Editing a minibinder against a Dothideomycetes kinesin light chain

The binder covered a broad helical face of the target, a kinesin light chain from Dothideomycetes, where aromatic and small side chains lay among polar ones. All structures and binding effects here were computed, not measured.

Target sequence: MEKNFATCYFLIWKYAASLYADGEWKRSGELFAQIKDTSLRVLGEEHPSTLTSMANLASTFWNQGRWKEAEELFVQVKDTSLRVLGEEHPDTLISIANLAAIWKGQDRDDDALQ

Starting binder: MNIRYFRRRLKEAINNLDEDEAEEVKVDFAKAVDDDGDDGDEARGLYIFLSFVIKKLKLFKPAFQ

Predicted structure:
């Protein structure tokens, strides 16, 4: 069953990622939320597959203009990655870089207010 | 920049389960963004998503050995 679970999980992930590539942000996000919920239940909140599913979901929120929801998920991914893997781990560095990209876009709005 | 072209290449990398192809898409996309100076919301979103596609592909590699 381990092989069958991984195959089913991955096939659903491929479909969700394909929807993202097609620009179907809302449908992709609905599937990534289910993928995230499944991996959270089966694998736990600290598992890399759970963290990547959270990040995939956050990316769909970003493309839907849901900036704050996307930021909240990326912060959770970064905080968990930092705690579990350490500050020098490539996955931690990736999550920090993604937050920096988010905050750079927000600085654009702040500059307009100044 | 032709963001649809890069999304199509991403879809192909996903279908082929090809981590190296996905990394090439990310490198090429980053260069196109830099050359055009385009850091719009969709371009930034795709760059972030590519990072996590590559990570997911790395995770599944051991599961299929």
């Amino acid at each position: 069953m381990e092989k069958n679970f991984a195959t089913c999980y991955f096939l659903i992930w491929k479909y969700a990622a394909s929807l993202y590539a097609d620009g179907e942000w809302k449908r992709s996000g609905e599937l990534f939320a289910q993928i995230k919920d499944t991996s959270l239940r089966v694998l736990g909140e600290e598992h890399p597959s759970t963290l990547t599913s959270m990040a995939n979901l956050a990316s769909t929120f970003w493309n839907q203009g849901r900036w704050k929801e996307a930021e909240e998920l990326f912060v959770q991914v970064k905080d968990t990655s930092l705690r579990v893997l350490g500050e020098e781990h490539p996955d931690t560095l990736i999550s920090i870089a993604n937050l920096a990209a988010i905050w750079k876009g927000q600085d654009r709005d702040d500059d307009a207010l100044q | 920049m032709n963001i649809r072209y890069f999304r199509r290449r991403l879809k192909e990398a996903i279908n082929n389960l090809d981590e190296d192809e996905a990394e090439e898409v990310k490198v090429d996309f980053a260069k196109a963004v830099d050359d055009d100076g385009d850091d719009g919301d969709e371009a930034r979103g795709l760059y972030i998503f590519l990072s996590f596609v590559i990570k997911k592909l790395k995770l599944f590699k051991p599961a299929f050995q």

Helix 3 of the binder made most of the contacts, with helix 1 and the following loop alongside. The starting design was the first lead, and each mutant was built on and compared with the current lead. Edited residues are the binder's, and the residues they touch are the target's.

1. L17->Q/F49->Y. Loop residue L17 lay against F10 and K14, while F49 on helix 3 sat among A17, Y20, F32, N56 and S59. The predicted effect was strongly negative. No reliable binding mode emerged, perhaps because both edits added polarity at nonpolar contacts.

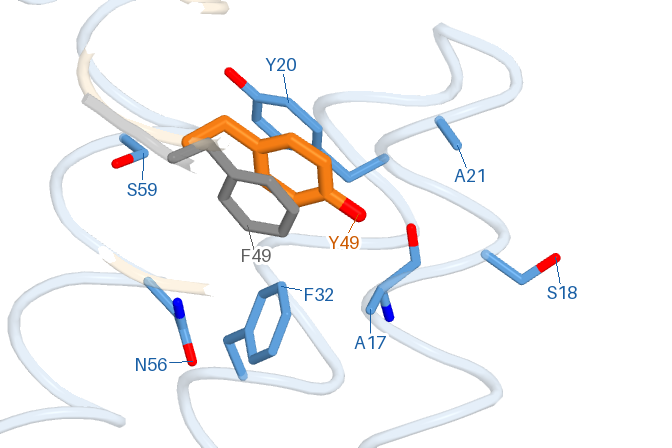
F49->Y overlaid on the lead's pose near target A17, Y20 and F32, with the old side chain gray, the new one orange and target residues blue. The close-ups each come from a single predicted structure, whose polar contacts are dashed; the description keeps to bonds found in a majority of the models.

2. D41->N/I48->V/F49->Y. On helix 3, D41 touched W67 and made a backbone hydrogen bond with W62, I48 contacted F74, N98 and I102, and F49 occupied the Y20/F32 pocket. Affinity was expected to fall sharply. The binder could not be placed confidently, and although Y49 was again present, its role was not isolated.

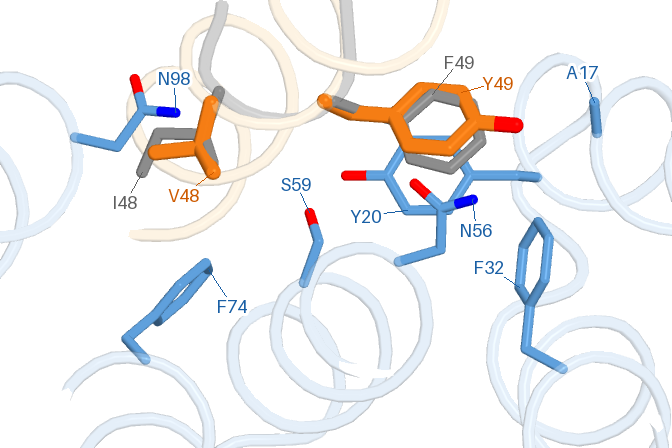
F49->Y and I48->V with target Y20, F32, F74 and N98.

3. L17->Y. Only the leucine against F10 and K14 changed. This was expected to reduce affinity. The docking became uncertain, possibly because tyrosine's hydroxyl suited this nonpolar contact poorly.

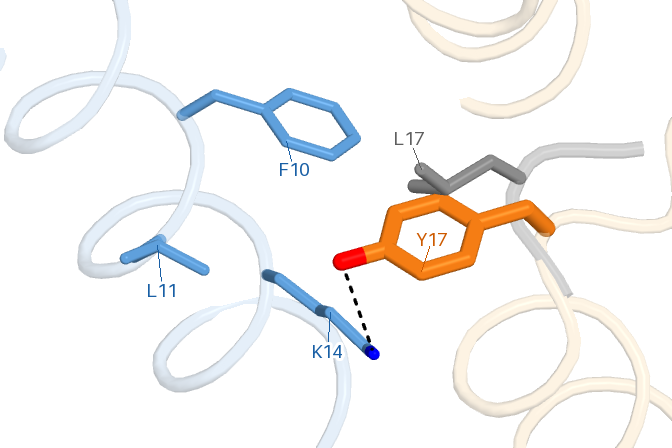
L17->Y beside target F10, L11 and K14.

4. E42->F/R44->N. On helix 3, E42 rested on W25, and R44 lay on W62 near the like charge of R108. The predicted effect was very negative. With no dependable pose, it was unclear whether the added ring or the shortened side chain mattered more.

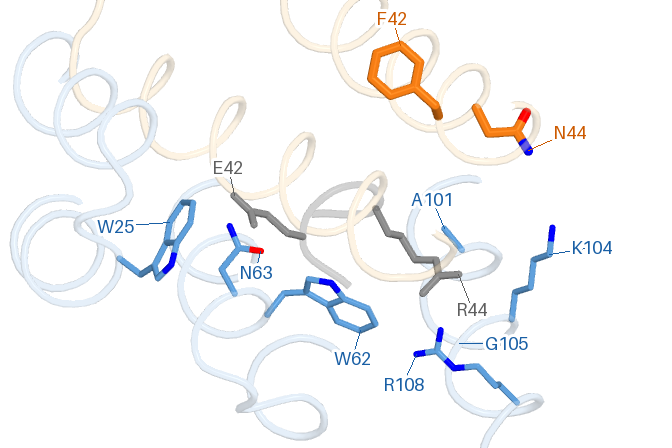
R44->N and E42->F overlaid on the lead's pose, with target W25, W62 and R108.

5. N15->Q/L17->I/F60->I. N15 on helix 1 grazed K14, L17 touched F10 and K14, and F60 on helix 3 covered Y9 and F10. A large loss of affinity was predicted. The model settled on no clear arrangement; two branched isoleucines may have fitted poorly around F10.

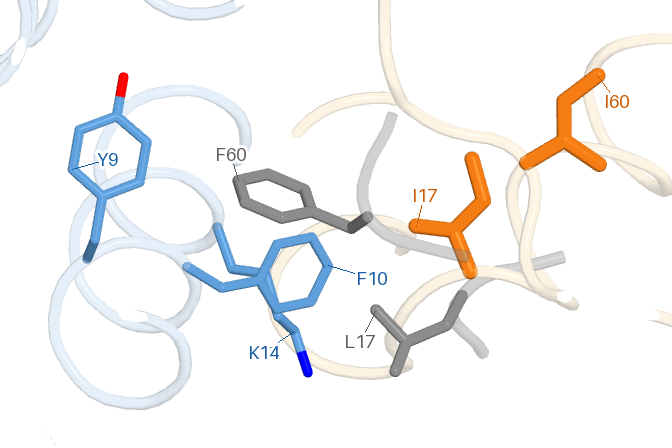
F60->I and L17->I superimposed on the lead's pose, near target Y9, F10 and K14.

6. K56->Q. This helix 3 lysine lay on W13 and hydrogen-bonded to Y9, T52, S53 and the S49 backbone. The edit was expected to enhance affinity, and the mutant became the current lead. Glutamine kept W13 and bonded to S49 and T52, while binder F52 traded F74 for target T52. A neutral amide probably cost less to bury than a charge, despite having fewer partners.

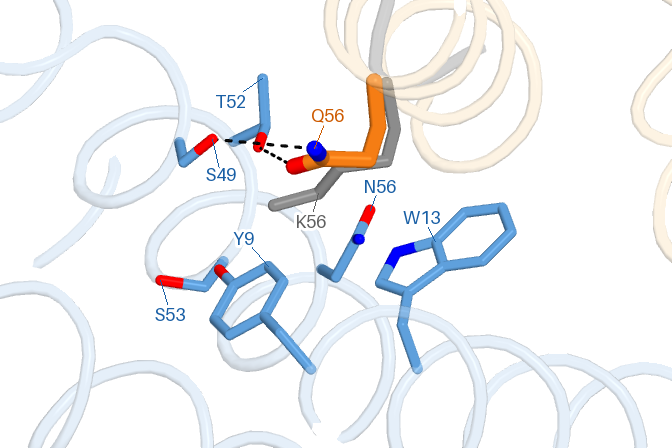
K56->Q among target Y9, W13, S49, T52 and S53.

7. G40->S. The glycine, in the loop before helix 3, had no steady contact. The predicted effect was neutral, so the lead stayed. Serine also stayed clear of the target, which likely explains this, although binder F64 picked up F10.

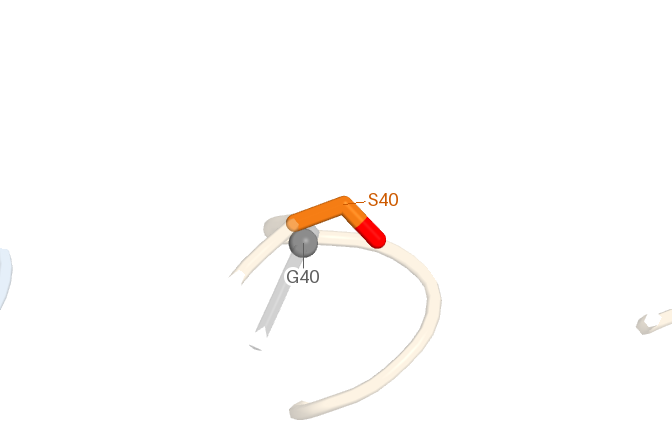
G40->S, with no target residue close enough to draw.

8. L17->Q/F49->I. L17 now touched just F10, and F49 still sat in its pocket. The pair was expected to reduce affinity severely. No trustworthy complex resulted. Isoleucine may have underfilled the pocket, but the polar Q17 could also have been responsible.

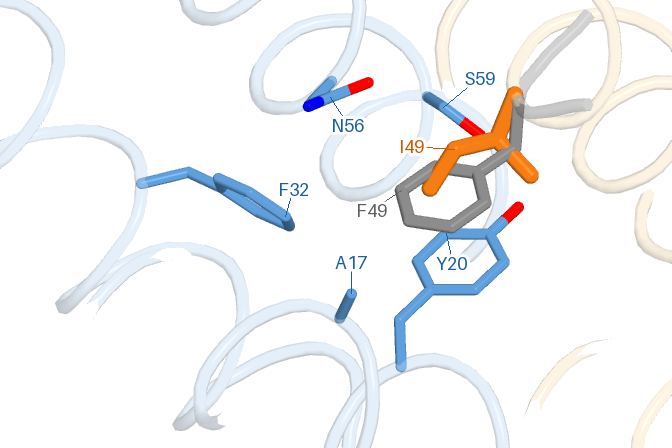
F49->I with target A17, Y20, F32, N56 and S59.

9. Q56->Y. The glutamine lay on W13 and bonded to S49 and T52. Predicted affinity dropped steeply. The binder lost its defined placement, suggesting that a site which accepted slender lysine and glutamine had no room for a rigid ring.

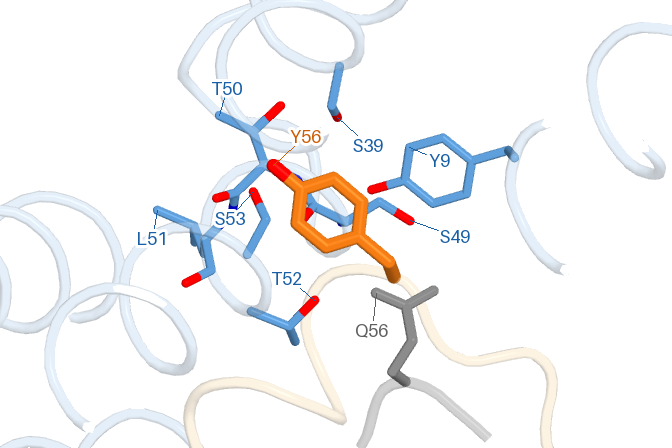
Q56->Y overlaid on the lead's pose, near target Y9, S49 and T52.

10. R44->I/S51->I. R44 rested on W62, and S51 on helix 3 only brushed I94 and N98. The predicted effect was heavily negative. No convincing pose remained to show why adding hydrophobic side chains hurt here.

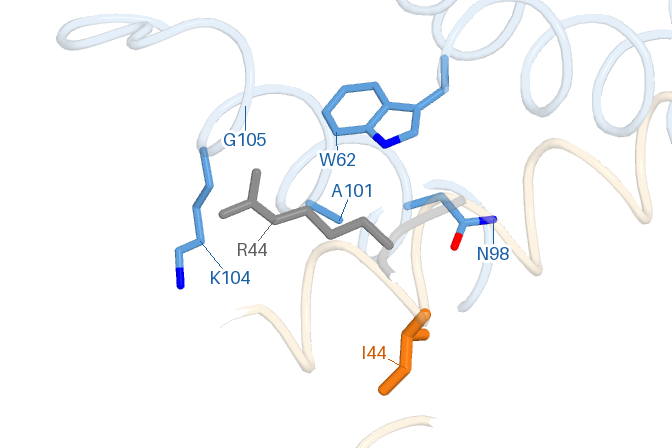
R44->I superimposed on the lead's pose, by target W62, A101 and G105.

11. L59->I/F60->M. Late in helix 3, L59 touched P48, and F60 touched Y9, F10 and W13. The predicted effect was positive, and both edits entered the current lead. I59 kept P48, while M60 kept Y9 and F10 but gave up W13. Flexible methionine may have fitted better, though the contacts offer no clear explanation and the edits came together.

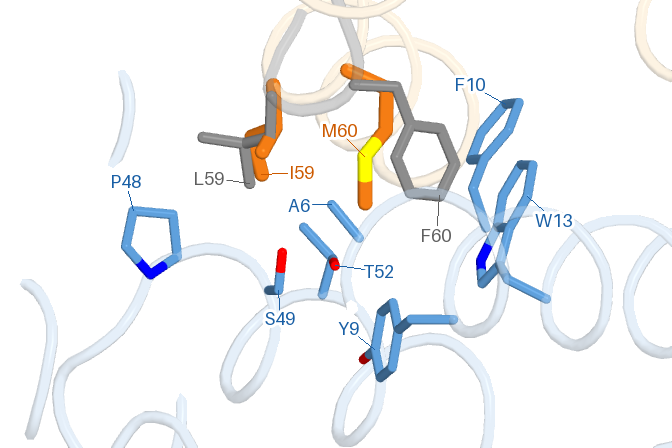
F60->M and L59->I with target Y9, F10, W13 and P48.

12. R44->I/M60->F. R44 now touched G105, and M60 lay on Y9 and F10. This combination was expected to reduce affinity greatly. The pose was again unresolved. Since earlier leads had tolerated F60, suspicion fell mainly on I44, without proof.

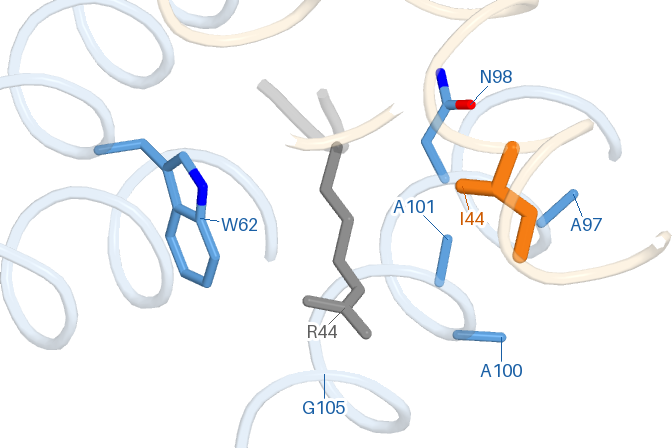
R44->I overlaid on the lead's pose, near target W62, A101 and G105.

13. L17->F/G40->S/P62->K. L17 contacted F10 and K14, while G40 and the helix 3 residue P62 had no steady partners. The trio was expected to enhance affinity greatly and became the current lead. F17 touched only F10, and S40 and K62 stayed off the target. Binder M60 gained A6 and binder F64 gained A6 and T7, while helix 1 lost some packing on A17, A21 and D22. Removing proline may have steadied the helix end, and F17 offered a ring without tyrosine's hydroxyl. G40->S had been neutral alone, but the credit could not be divided.

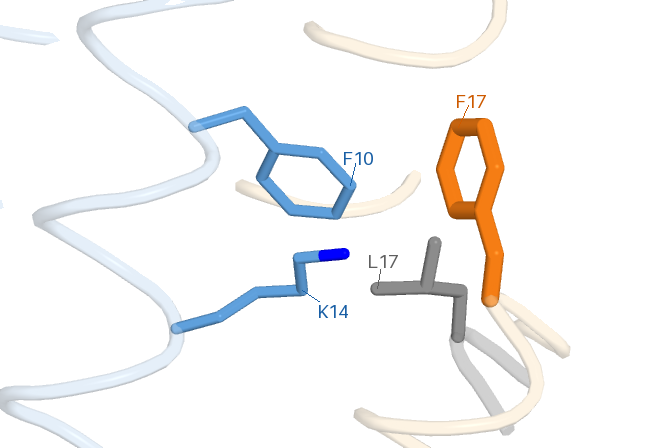
L17->F beside target F10 and K14.

14. R44->Q/I48->E. R44 lay on A101 near R108, and I48 touched F74 and N98. The predicted effect was strongly negative. Q44 had no steady partner, and E48 left F74, touching I94 and bonding to N98. The binder shifted, gaining some helix 1 contacts but losing its R7 bond to A21 and its D41 hold on W62 and W67. A carboxylate probably suited the F74 patch poorly.

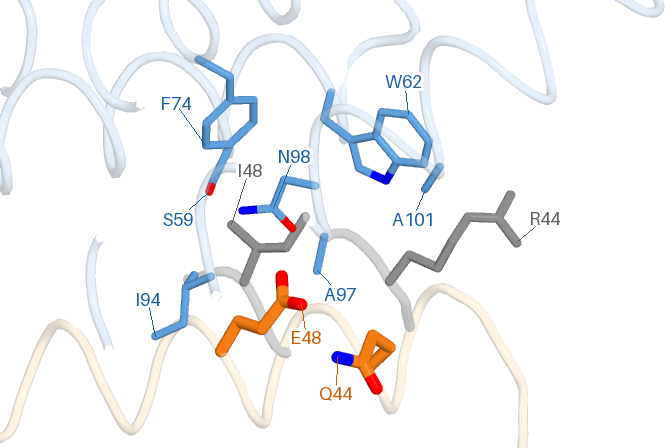
I48->E and R44->Q with target F74, I94, N98 and A101.

15. M60->E. The methionine reached M1, A6 and F10. A major fall in affinity was predicted. Glutamate kept only F10, and binder F64 lost A6 and T7. A charge on this nonpolar patch likely loosened the helix end.

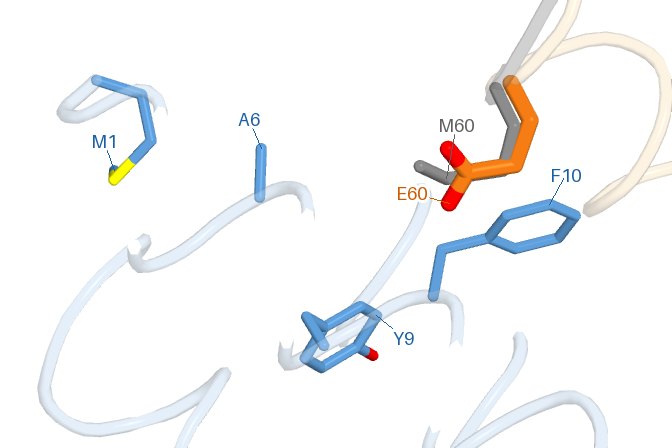
M60->E near target M1, A6, Y9 and F10.

16. S51->K. The serine just skimmed I94. Predicted affinity was essentially unchanged, and the edit was not kept. Lysine lay on I94 and bonded to N98, and binder D39 and D41 gained polar contacts with R108. The cost of ordering a long side chain may have offset these additions.

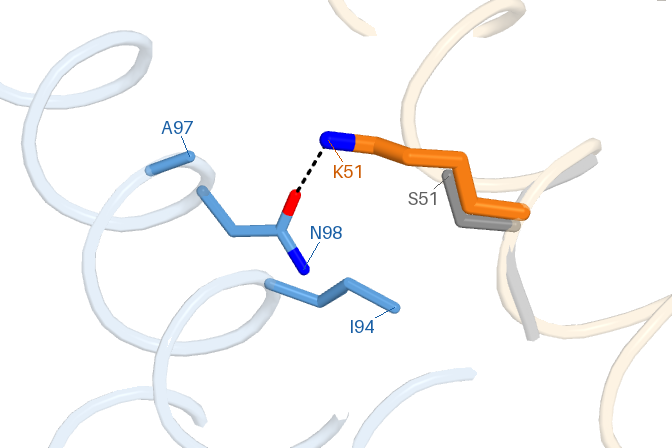
S51->K beside target I94, A97 and N98.

17. L46->D/F49->H/F64->A. On helix 3, L46 grazed Y20, F49 filled its pocket, and F64 covered A6, T7 and F10. These edits were expected to reduce affinity drastically. D46 bonded to Y20, but H49 lost A17 and N56, and A64 had no steady contact. Binder F17 and L57 left F10, and binder R7 lost its bond to A21. Lost nonpolar packing probably outweighed the new hydrogen bond.

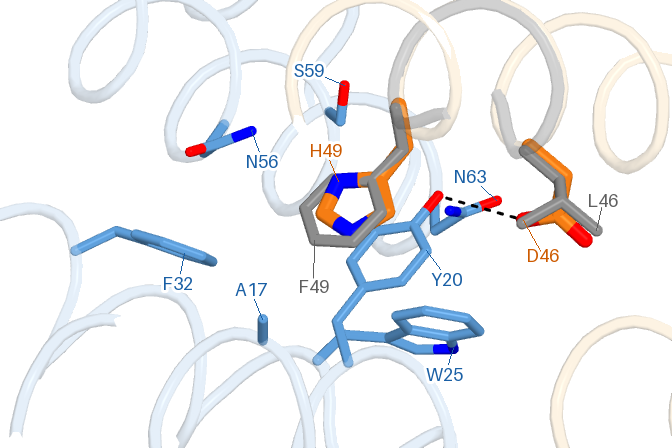
F49->H and L46->D with target A17, Y20, F32 and N56.

The best design was mutant 13, carrying L17->F/G40->S/K56->Q/L59->I/F60->M/P62->K. Its interface was modelled with confidence, and its predicted affinity was far above that of the start.

Final binder: MNIRYFRRRLKEAINNFDEDEAEEVKVDFAKAVDDDGDDSDEARGLYIFLSFVIKQLKIMKKAFQ

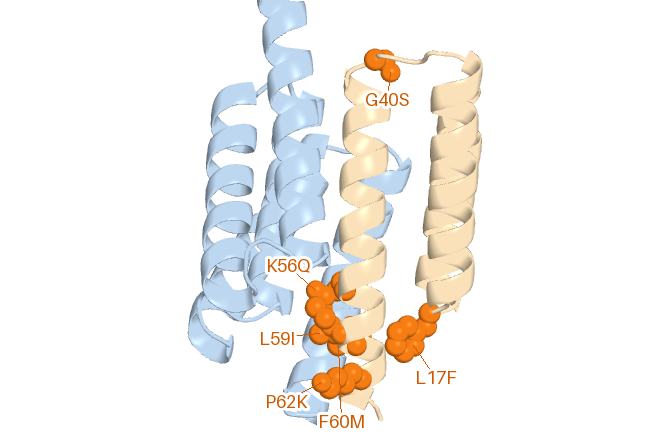
The final complex, with the target pale blue, the binder pale orange and the changed side chains as orange spheres.

For this target, the predictions favored hydrophobic packing along helix 3: phenylalanine at binder 49 for the Y20/F32 pocket, isoleucine at 48 against F74, and binder F52 over target T52, A55 and V77. Every mutant altering 48 or 49 fared much worse, though always with other edits. Around target A6 and F10, they favored nonpolar side chains at binder 17, 57, 60 and 64, with F17 and M60 in the best design. Binder 56 did best as a slim, neutral hydrogen-bonding residue.

The modelled salt bridges from binder K11, D39 and K55 to target D22, R108 and D91 completed the interface. Binder R44 appeared worth keeping despite the nearby like charge, although it was never changed alone. The predictions argued against tyrosine at 17 or 56, against glutamate at 60, and against trading nonpolar packing for an extra hydrogen bond.